Interviewer: The target is a carboxypeptidase regulatory-like domain-containing protein from Reichenbachiellaceae: MVHEGVRANQLRIWMEKYFSKSVLWILIFLLSASFQPAELRFLPTKLKITVLNELGNPVEGAEVTVFATKDDYRAETNAVLPTDKTDENGQVLFKGLDPIPYYIHADNSGQSNIGAGVLTSELKEGRINKVNTVIG

The starting binder is a nanobody, numbered sequentially along its chain: QVQLVESGGALVQPGGSLRLSCAASGFTISSYIMSWYRQAPGKEREWVAAIDQSGDETSYEDSVKGRFTISRDDARNTVYLQMNSLKPEDTAVYYCARLEIYGSYYRRYWGQGTQVTVSS

Structure prediction before any mutation:
Amino acid sequence: MVHEGVRANQLRIWMEKYFSKSVLWILIFLLSASFQPAELRFLPTKLKITVLNELGNPVEGAEVTVFATKDDYRAETNAVLPTDKTDENGQVLFKGLDPIPYYIHADNSGQSNIGAGVLTSELKEGRINKVNTVIG
Amino acid sequence: QVQLVESGGALVQPGGSLRLSCAASGFTISSYIMSWYRQAPGKEREWVAAIDQSGDETSYEDSVKGRFTISRDDARNTVYLQMNSLKPEDTAVYYCARLEIYGSYYRRYWGQGTQVTVSS
Repeated sequence: MVHEGVRANQLRIWMEKYFSKSVLWILIFLLSASFQPAELRFLPTKLKITVLNELGNPVEGAEVTVFATKDDYRAETNAVLPTDKTDENGQVLFKGLDPIPYYIHADNSGQSNIGAGVLTSELKEGRINKVNTVIG
Repeated sequence: QVQLVESGGALVQPGGSLRLSCAASGFTISSYIMSWYRQAPGKEREWVAAIDQSGDETSYEDSVKGRFTISRDDARNTVYLQMNSLKPEDTAVYYCARLEIYGSYYRRYWGQGTQVTVSS
């Protein structure tokens, strides 16, 4: 297998021809996971959150917590990692996460991020995933 | 032009140590995940170690954990592999790599390699 980036298209066409659509989607998912480069599979998945106020300025000292489910976010229970505070650039970094979406709760002096930047997209494995959230 | 130049490969006895260097030119390593691979005779090129852009996170293939250490010096634009307690099965050409990420597409830029031989 000579090229890492383009070979999947021909394999996908062949698989669609010979398998039922449900089985084919399962097989495509499994094959896609097996082509991840080792660097991304073995480095931790990270989430860097920038907390902004409604003027777009960074907020230092905001308390940020991440949750894996909507129910845990609403109940503020079972945080994935300990609550942490944003730095002078309004940023906080969470490490060792799974490649799933997360719910973000940010609070500064009773102001929270309700309605702006609460749910991330699915995190990209082995990367630093960057998101903004707005307190107001 | 972009280059990665590995150095430090040598013939050593089992139990010995070597430090490999990978000097980068034509780009700055600070924005890239950097890694070491190795290729033993008759085998596929295999991942050995990786270091993230900040240098805070490293990862190692199981057979080298505790013996090898990857590091980076962004000011010198250089990546290192410290190899201790070397074994005959560590004999290989060692390659430095820069990982490039374009969405879901990946490419590695390779150096030319440096030979490490562990033999009595």

Where do they meet?

Designer: On a helical stretch of the target, where Glu39 sits among hydrophobic residues such as Leu40 and Phe42. The binder's Ser35, Tyr37 and Arg108 engage that glutamate, while its CDR2 loop reaches target Lys46 and Lys95, and CDR3 reaches target Arg127. All structures and outcomes here are computed, not measured. Each mutant is compared with the template, the best design so far.

Interviewer: Binder Ser104, in CDR3, has no stable target contact. Does Ser104→Gly reduce predicted binding?

Designer: Yes, it is predicted to, and the mutant has no reliable pose. Contacts don't explain this, though glycine may loosen the loop.

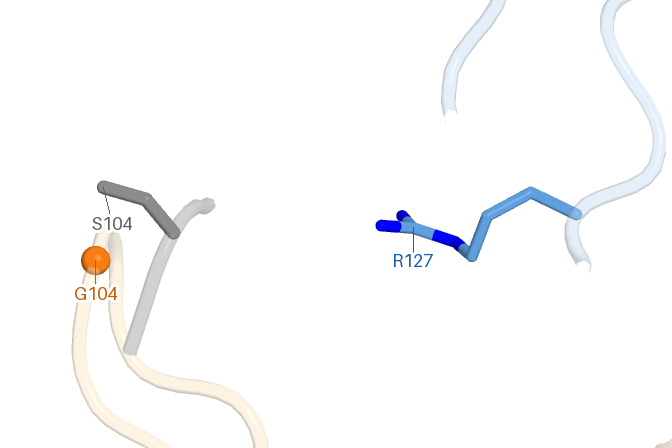
Ser104→Gly near target Arg127, with the old side chain gray, the new orange and target residues blue. These views use one predicted model apiece and draw its polar contacts as dashes; the text counts only contacts that most of the models share.

Interviewer: CDR3's Leu99 rests against target Glu39 and Leu40. Does the Leu99→Asn mutant bind more tightly in the model?

Designer: No, less tightly, with no dependable pose predicted. A polar amide probably suits target Leu40 poorly.

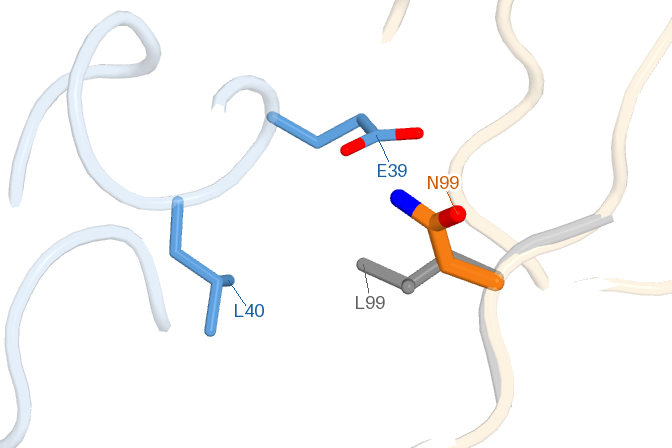
Leu99→Asn, overlaid on the template's pose, with target Glu39 and Leu40.

Interviewer: CDR2's Gln53 has no consistent partner. Tell me plainly whether Gln53→Glu helps or harms.

Designer: It helps predicted binding and enters the template. Glu53 forms a salt bridge with target Arg127, so complementary charge is the likely reason. Binder Asp52 also gains contact with target Leu43.

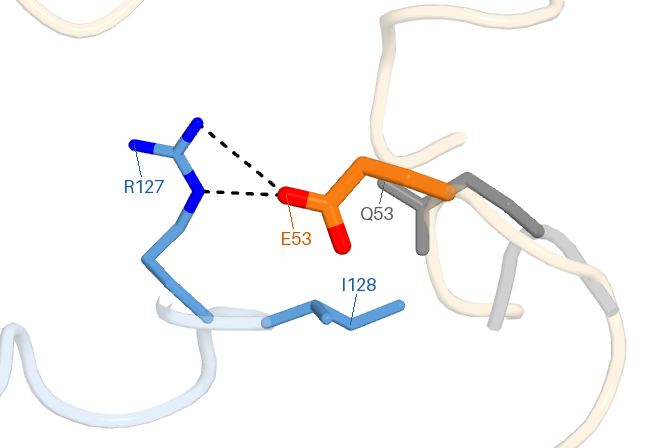
Gln53→Glu with target Arg127 and Ile128.

Interviewer: CDR3's Tyr106 lies against target Pro37 and hydrogen-bonds to the backbone of target Phe35. Is Tyr106→Ile a gain-of-affinity substitution?

Designer: No, predicted affinity falls sharply, and the pose is uncertain. Isoleucine lacks the ring and hydroxyl that may seat this loop.

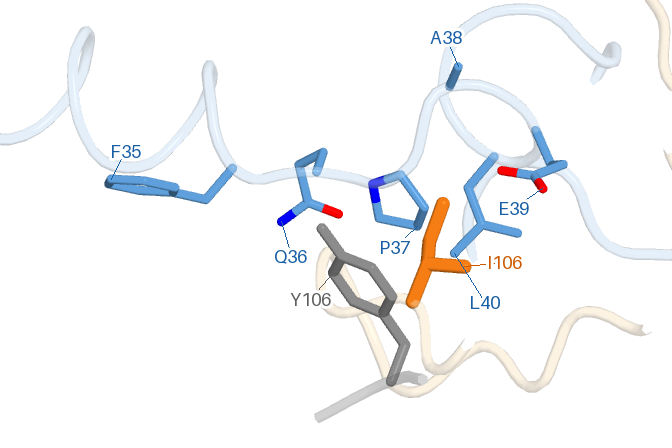
Tyr106→Ile, overlaid on the template's pose, with target Phe35 through Leu40.

Interviewer: In CDR2, Asp52 touches target Leu43 and pairs with target Lys46, while Asp56 has no steady partner. Do Asp52→Phe and Asp56→Ile together reduce binding?

Designer: Yes, greatly, in a prediction that yields no trustworthy pose. Removing acids near the target's lysines is a plausible cause, but neither edit can be singled out.

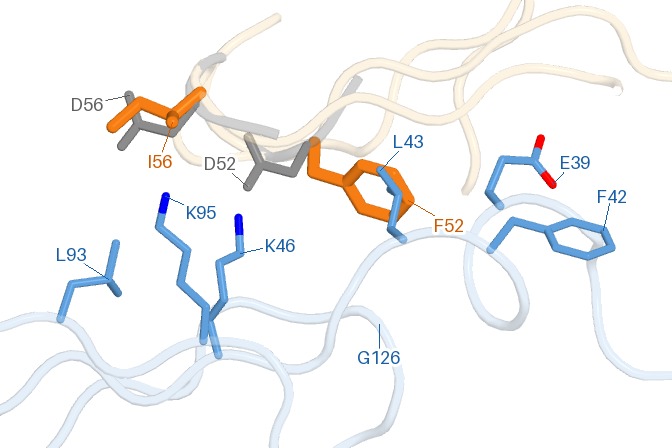
Asp52→Phe and Asp56→Ile, overlaid on the template's pose, with target Leu43, Lys46 and Lys95.

Interviewer: CDR2's Ala50 nestles against target Glu39 and Leu43. Does the Ala50→Glu mutant bind more tightly?

Designer: No, far less tightly by prediction, and it cannot be placed reliably. Glutamate probably crowds this spot and repels target Glu39.

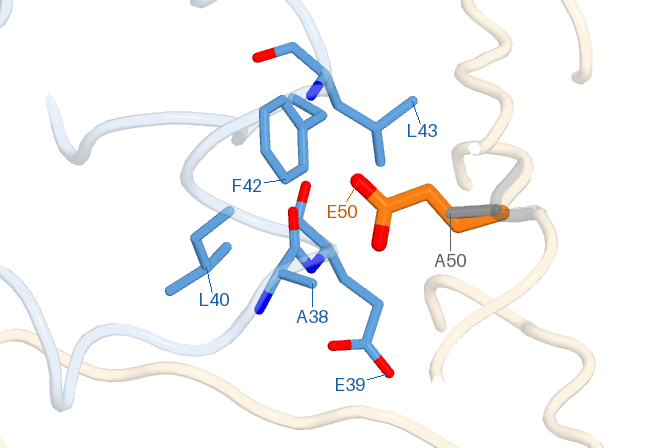
Ala50→Glu, overlaid on the template's pose, with target Glu39 and Leu43.

Interviewer: CDR2's Glu57 touches target Pro44 and Lys46 and forms a salt bridge with Lys95. Does Glu57→Asp help or harm?

Designer: It helps predicted binding and is carried forward. Asp57 keeps those contacts and now bridges to target Lys46 as well. The shorter side chain seems to position its charge better between the lysines.

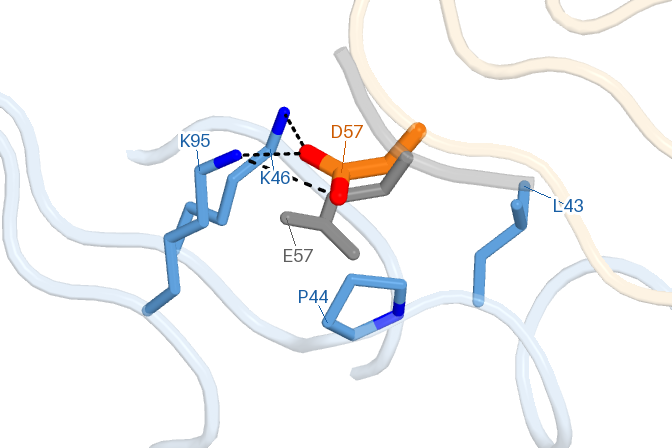
Glu57→Asp with target Pro44, Lys46 and Lys95.

Interviewer: Near that bridging Asp57, binder Ser59 touches target Phe42 and hydrogen-bonds to its backbone. Is Asp57→Asn with Ser59→Tyr a gain in affinity?

Designer: No, a large predicted loss, without a credible pose. Asparagine drops the charge and tyrosine adds bulk; either could be responsible.

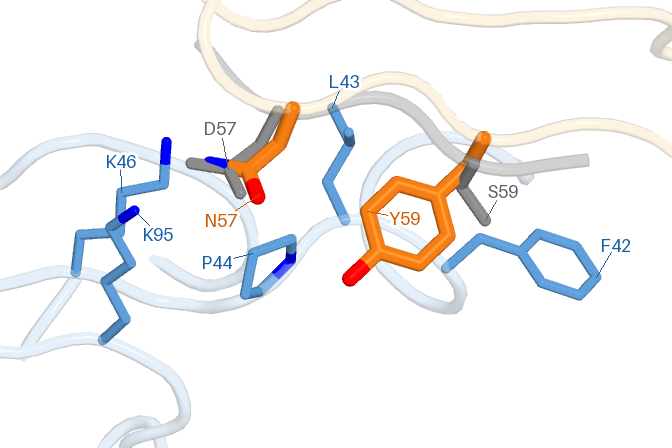
Asp57→Asn and Ser59→Tyr with target Phe42, Lys46 and Lys95.

Interviewer: CDR1's Met34 makes no lasting contact, and CDR2's Ser54 only grazes target Lys46 and Ile128. Do Met34→Ile and Ser54→Asp reduce binding?

Designer: No, predicted binding increases, and both join the template. Asp54 pairs with target Lys46 and leans on Ile128, whose backbone gains a hydrogen bond with binder Glu53. Ile34 still has no steady contact. That points toward Asp54, though its effect isn't isolated.

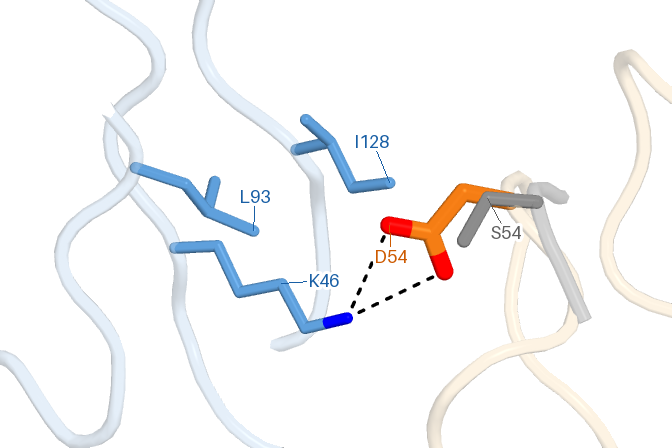
Ser54→Asp with target Lys46, Leu93 and Ile128.

Interviewer: CDR2's Thr58 brushes target Leu43, and binder Tyr106 rests on target Pro37. Does a mutant with Thr58→Leu and Tyr106→Ile bind more tightly?

Designer: No, far less tightly in the model. Leu58 remains peripheral and Ile106 touches target Pro37 and Leu40, but binder Ile33 and Ser35 lose hold of target Glu39. Tyr106→Ile was damaging alone, making it the likelier cause.

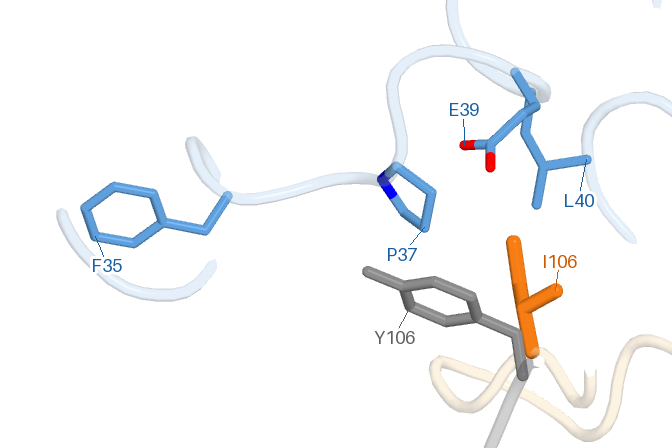
Tyr106→Ile with target Phe35, Pro37, Glu39 and Leu40.

Interviewer: Binder Ser59 touches target Phe42, and CDR3's Arg108 forms a salt bridge with target Glu39. Plainly, do Ser59→Asp and Arg108→Tyr help or harm?

Designer: They harm predicted binding severely, leaving the pose unresolved. Both make the binder less positive around an acidic helix, but this pair alone can't apportion the loss.

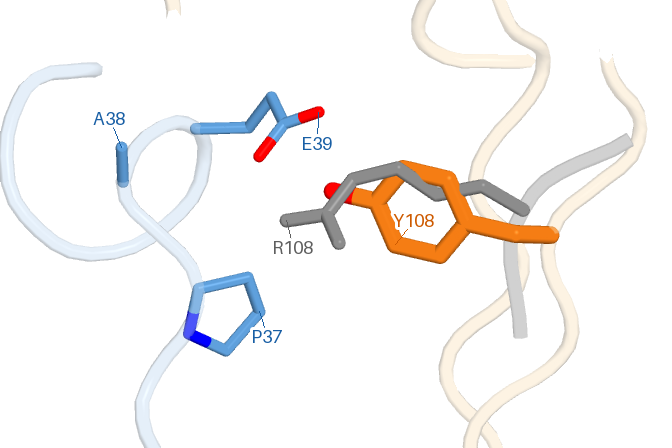
Arg108→Tyr, overlaid on the template's pose, with target Pro37, Ala38 and Glu39.

Interviewer: Binder Glu53 lies against target Arg127 and Ile128, pairing with the former and hydrogen-bonding to the latter's backbone. Is Glu53→Met a gain-of-affinity substitution?

Designer: No, it reduces predicted affinity. Methionine finds no stable contact, presumably because it cannot replace the carboxylate's polar interactions.

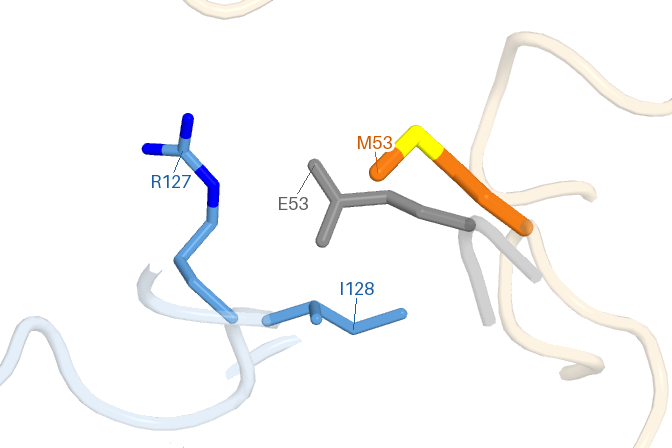
Glu53→Met with target Arg127 and Ile128.

Interviewer: Starting from those same contacts, does Glu53→Phe reduce binding?

Designer: Yes, the predicted drop is large. The ring touches target Ile128, but that apparently cannot repay the lost salt bridge and hydrogen bond.

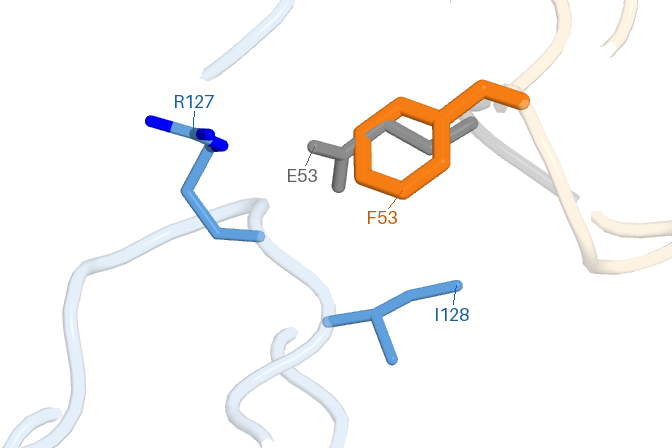
Glu53→Phe with target Arg127 and Ile128.

Interviewer: CDR1's Ser35 hydrogen-bonds to target Glu39. Does the Ser35→Asn mutant bind more tightly than the template?

Designer: No, it is predicted to bind far less tightly. Asn35 touches target Glu39 without the hydrogen bond, and binder Tyr37 loses its packing there. The space seems to suit a small hydroxyl side chain.

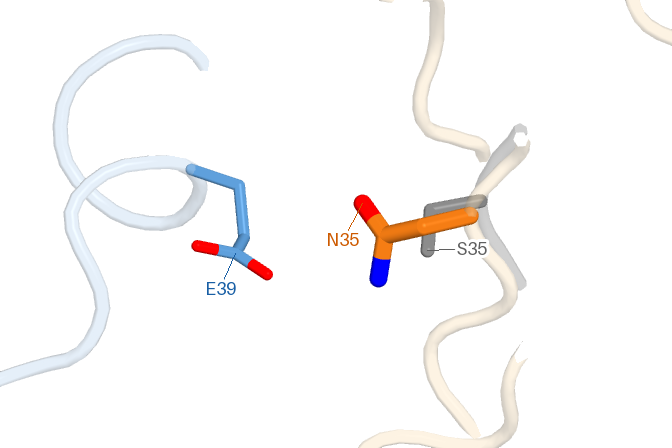
Ser35→Asn with target Glu39.

Interviewer: Binder Asp57 bridges target Lys46 and Lys95, and CDR3's Ile101 contacts target Leu40 and Arg127. Do Asp57→Phe and Ile101→Phe help or harm?

Designer: They greatly harm predicted binding. Phe101 keeps the same partners, and Phe57 touches target Pro44 and Lys95 without salt bridges. Binder Asp54 also loses its bridge to target Lys46. New links, from binder Asp56 to target Lys95 and binder Tyr106 to target Phe35's backbone, don't compensate. Lost charge pairing is plausible, though Phe101 may contribute.

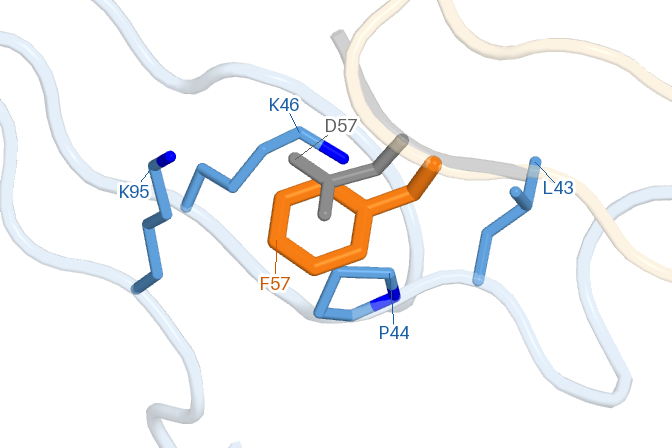
Asp57→Phe with target Pro44, Lys46 and Lys95.

Interviewer: Binder Arg108 pairs with target Glu39. Is Arg108→Tyr alone a gain-of-affinity substitution?

Designer: No, predicted affinity is about unchanged, so the template keeps arginine. Tyrosine touches and hydrogen-bonds to target Glu39, apparently replacing the salt bridge, and binder Ser59 regains its bond to target Phe42's backbone. This implicates Ser59→Asp, or the combination, in the earlier loss.

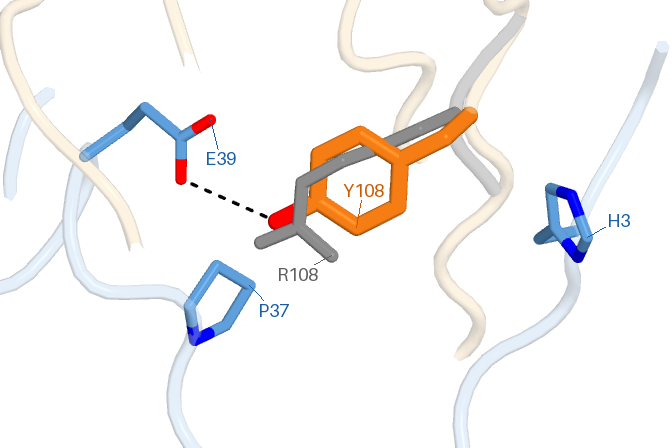
Arg108→Tyr, with the template overlaid on the mutant's pose, near target His3, Pro37 and Glu39.

Interviewer: Binder Glu53 holds target Arg127 and Ile128, while binder Asp57 bridges the target's lysines. Do Glu53→Gln and Asp57→Glu reduce binding?

Designer: Yes, predicted binding falls steeply. Gln53 merely skims target Ile128, and Glu57 bridges to target Lys95 but not Lys46. Binder Asp56 picks up target Lys95, and binder Ser59 bonds to target Phe42's backbone, without rescuing it. This fits the earlier gains from the opposite edits.

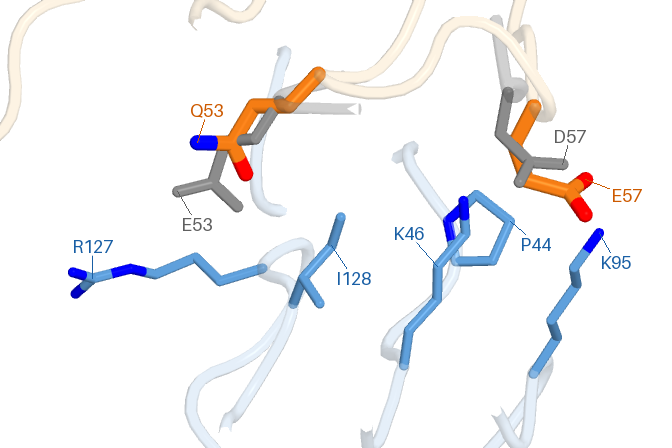
Glu53→Gln and Asp57→Glu with target Lys46, Lys95, Arg127 and Ile128.

Interviewer: Which design comes out best?

Designer: The one carrying Met34→Ile, Gln53→Glu, Ser54→Asp and Glu57→Asp. It is predicted to bind far better than the start, with moderate confidence in its interface. Its sequence is: QVQLVESGGALVQPGGSLRLSCAASGFTISSYIISWYRQAPGKEREWVAAIDEDGDDTSYEDSVKGRFTISRDDARNTVYLQMNSLKPEDTAVYYCARLEIYGSYYRRYWGQGTQVTVSS

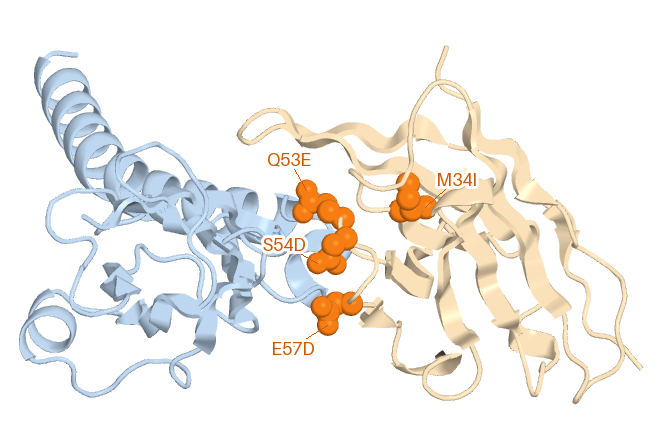
The final complex, with the target pale blue, the binder pale orange and side chains that differ from the start as orange spheres.

Interviewer: What does this target want from a binder?

Designer: The predictions favor an acidic CDR2 facing the target's basic residues: Glu53 for target Arg127, Asp52 and Asp54 for target Lys46, and the short Asp57 between target Lys46 and Lys95. Around target Glu39, they favor a small residue at binder position 50 and hydrogen-bond donors: Ser35, Tyr37, and arginine or tyrosine at 108. The binder's Leu99, Ile101 and aromatic Tyr106 cover target Pro37 and Leu40, while its Ile33 and Trp47, never varied, pack along the same stretch.

They disfavor removing the binder's paired acids, glutamate at 50, asparagine at 35 or 99, glycine at 104 and isoleucine at 106. Bulk or charge at 59 is also suspect, though that evidence comes only from paired edits.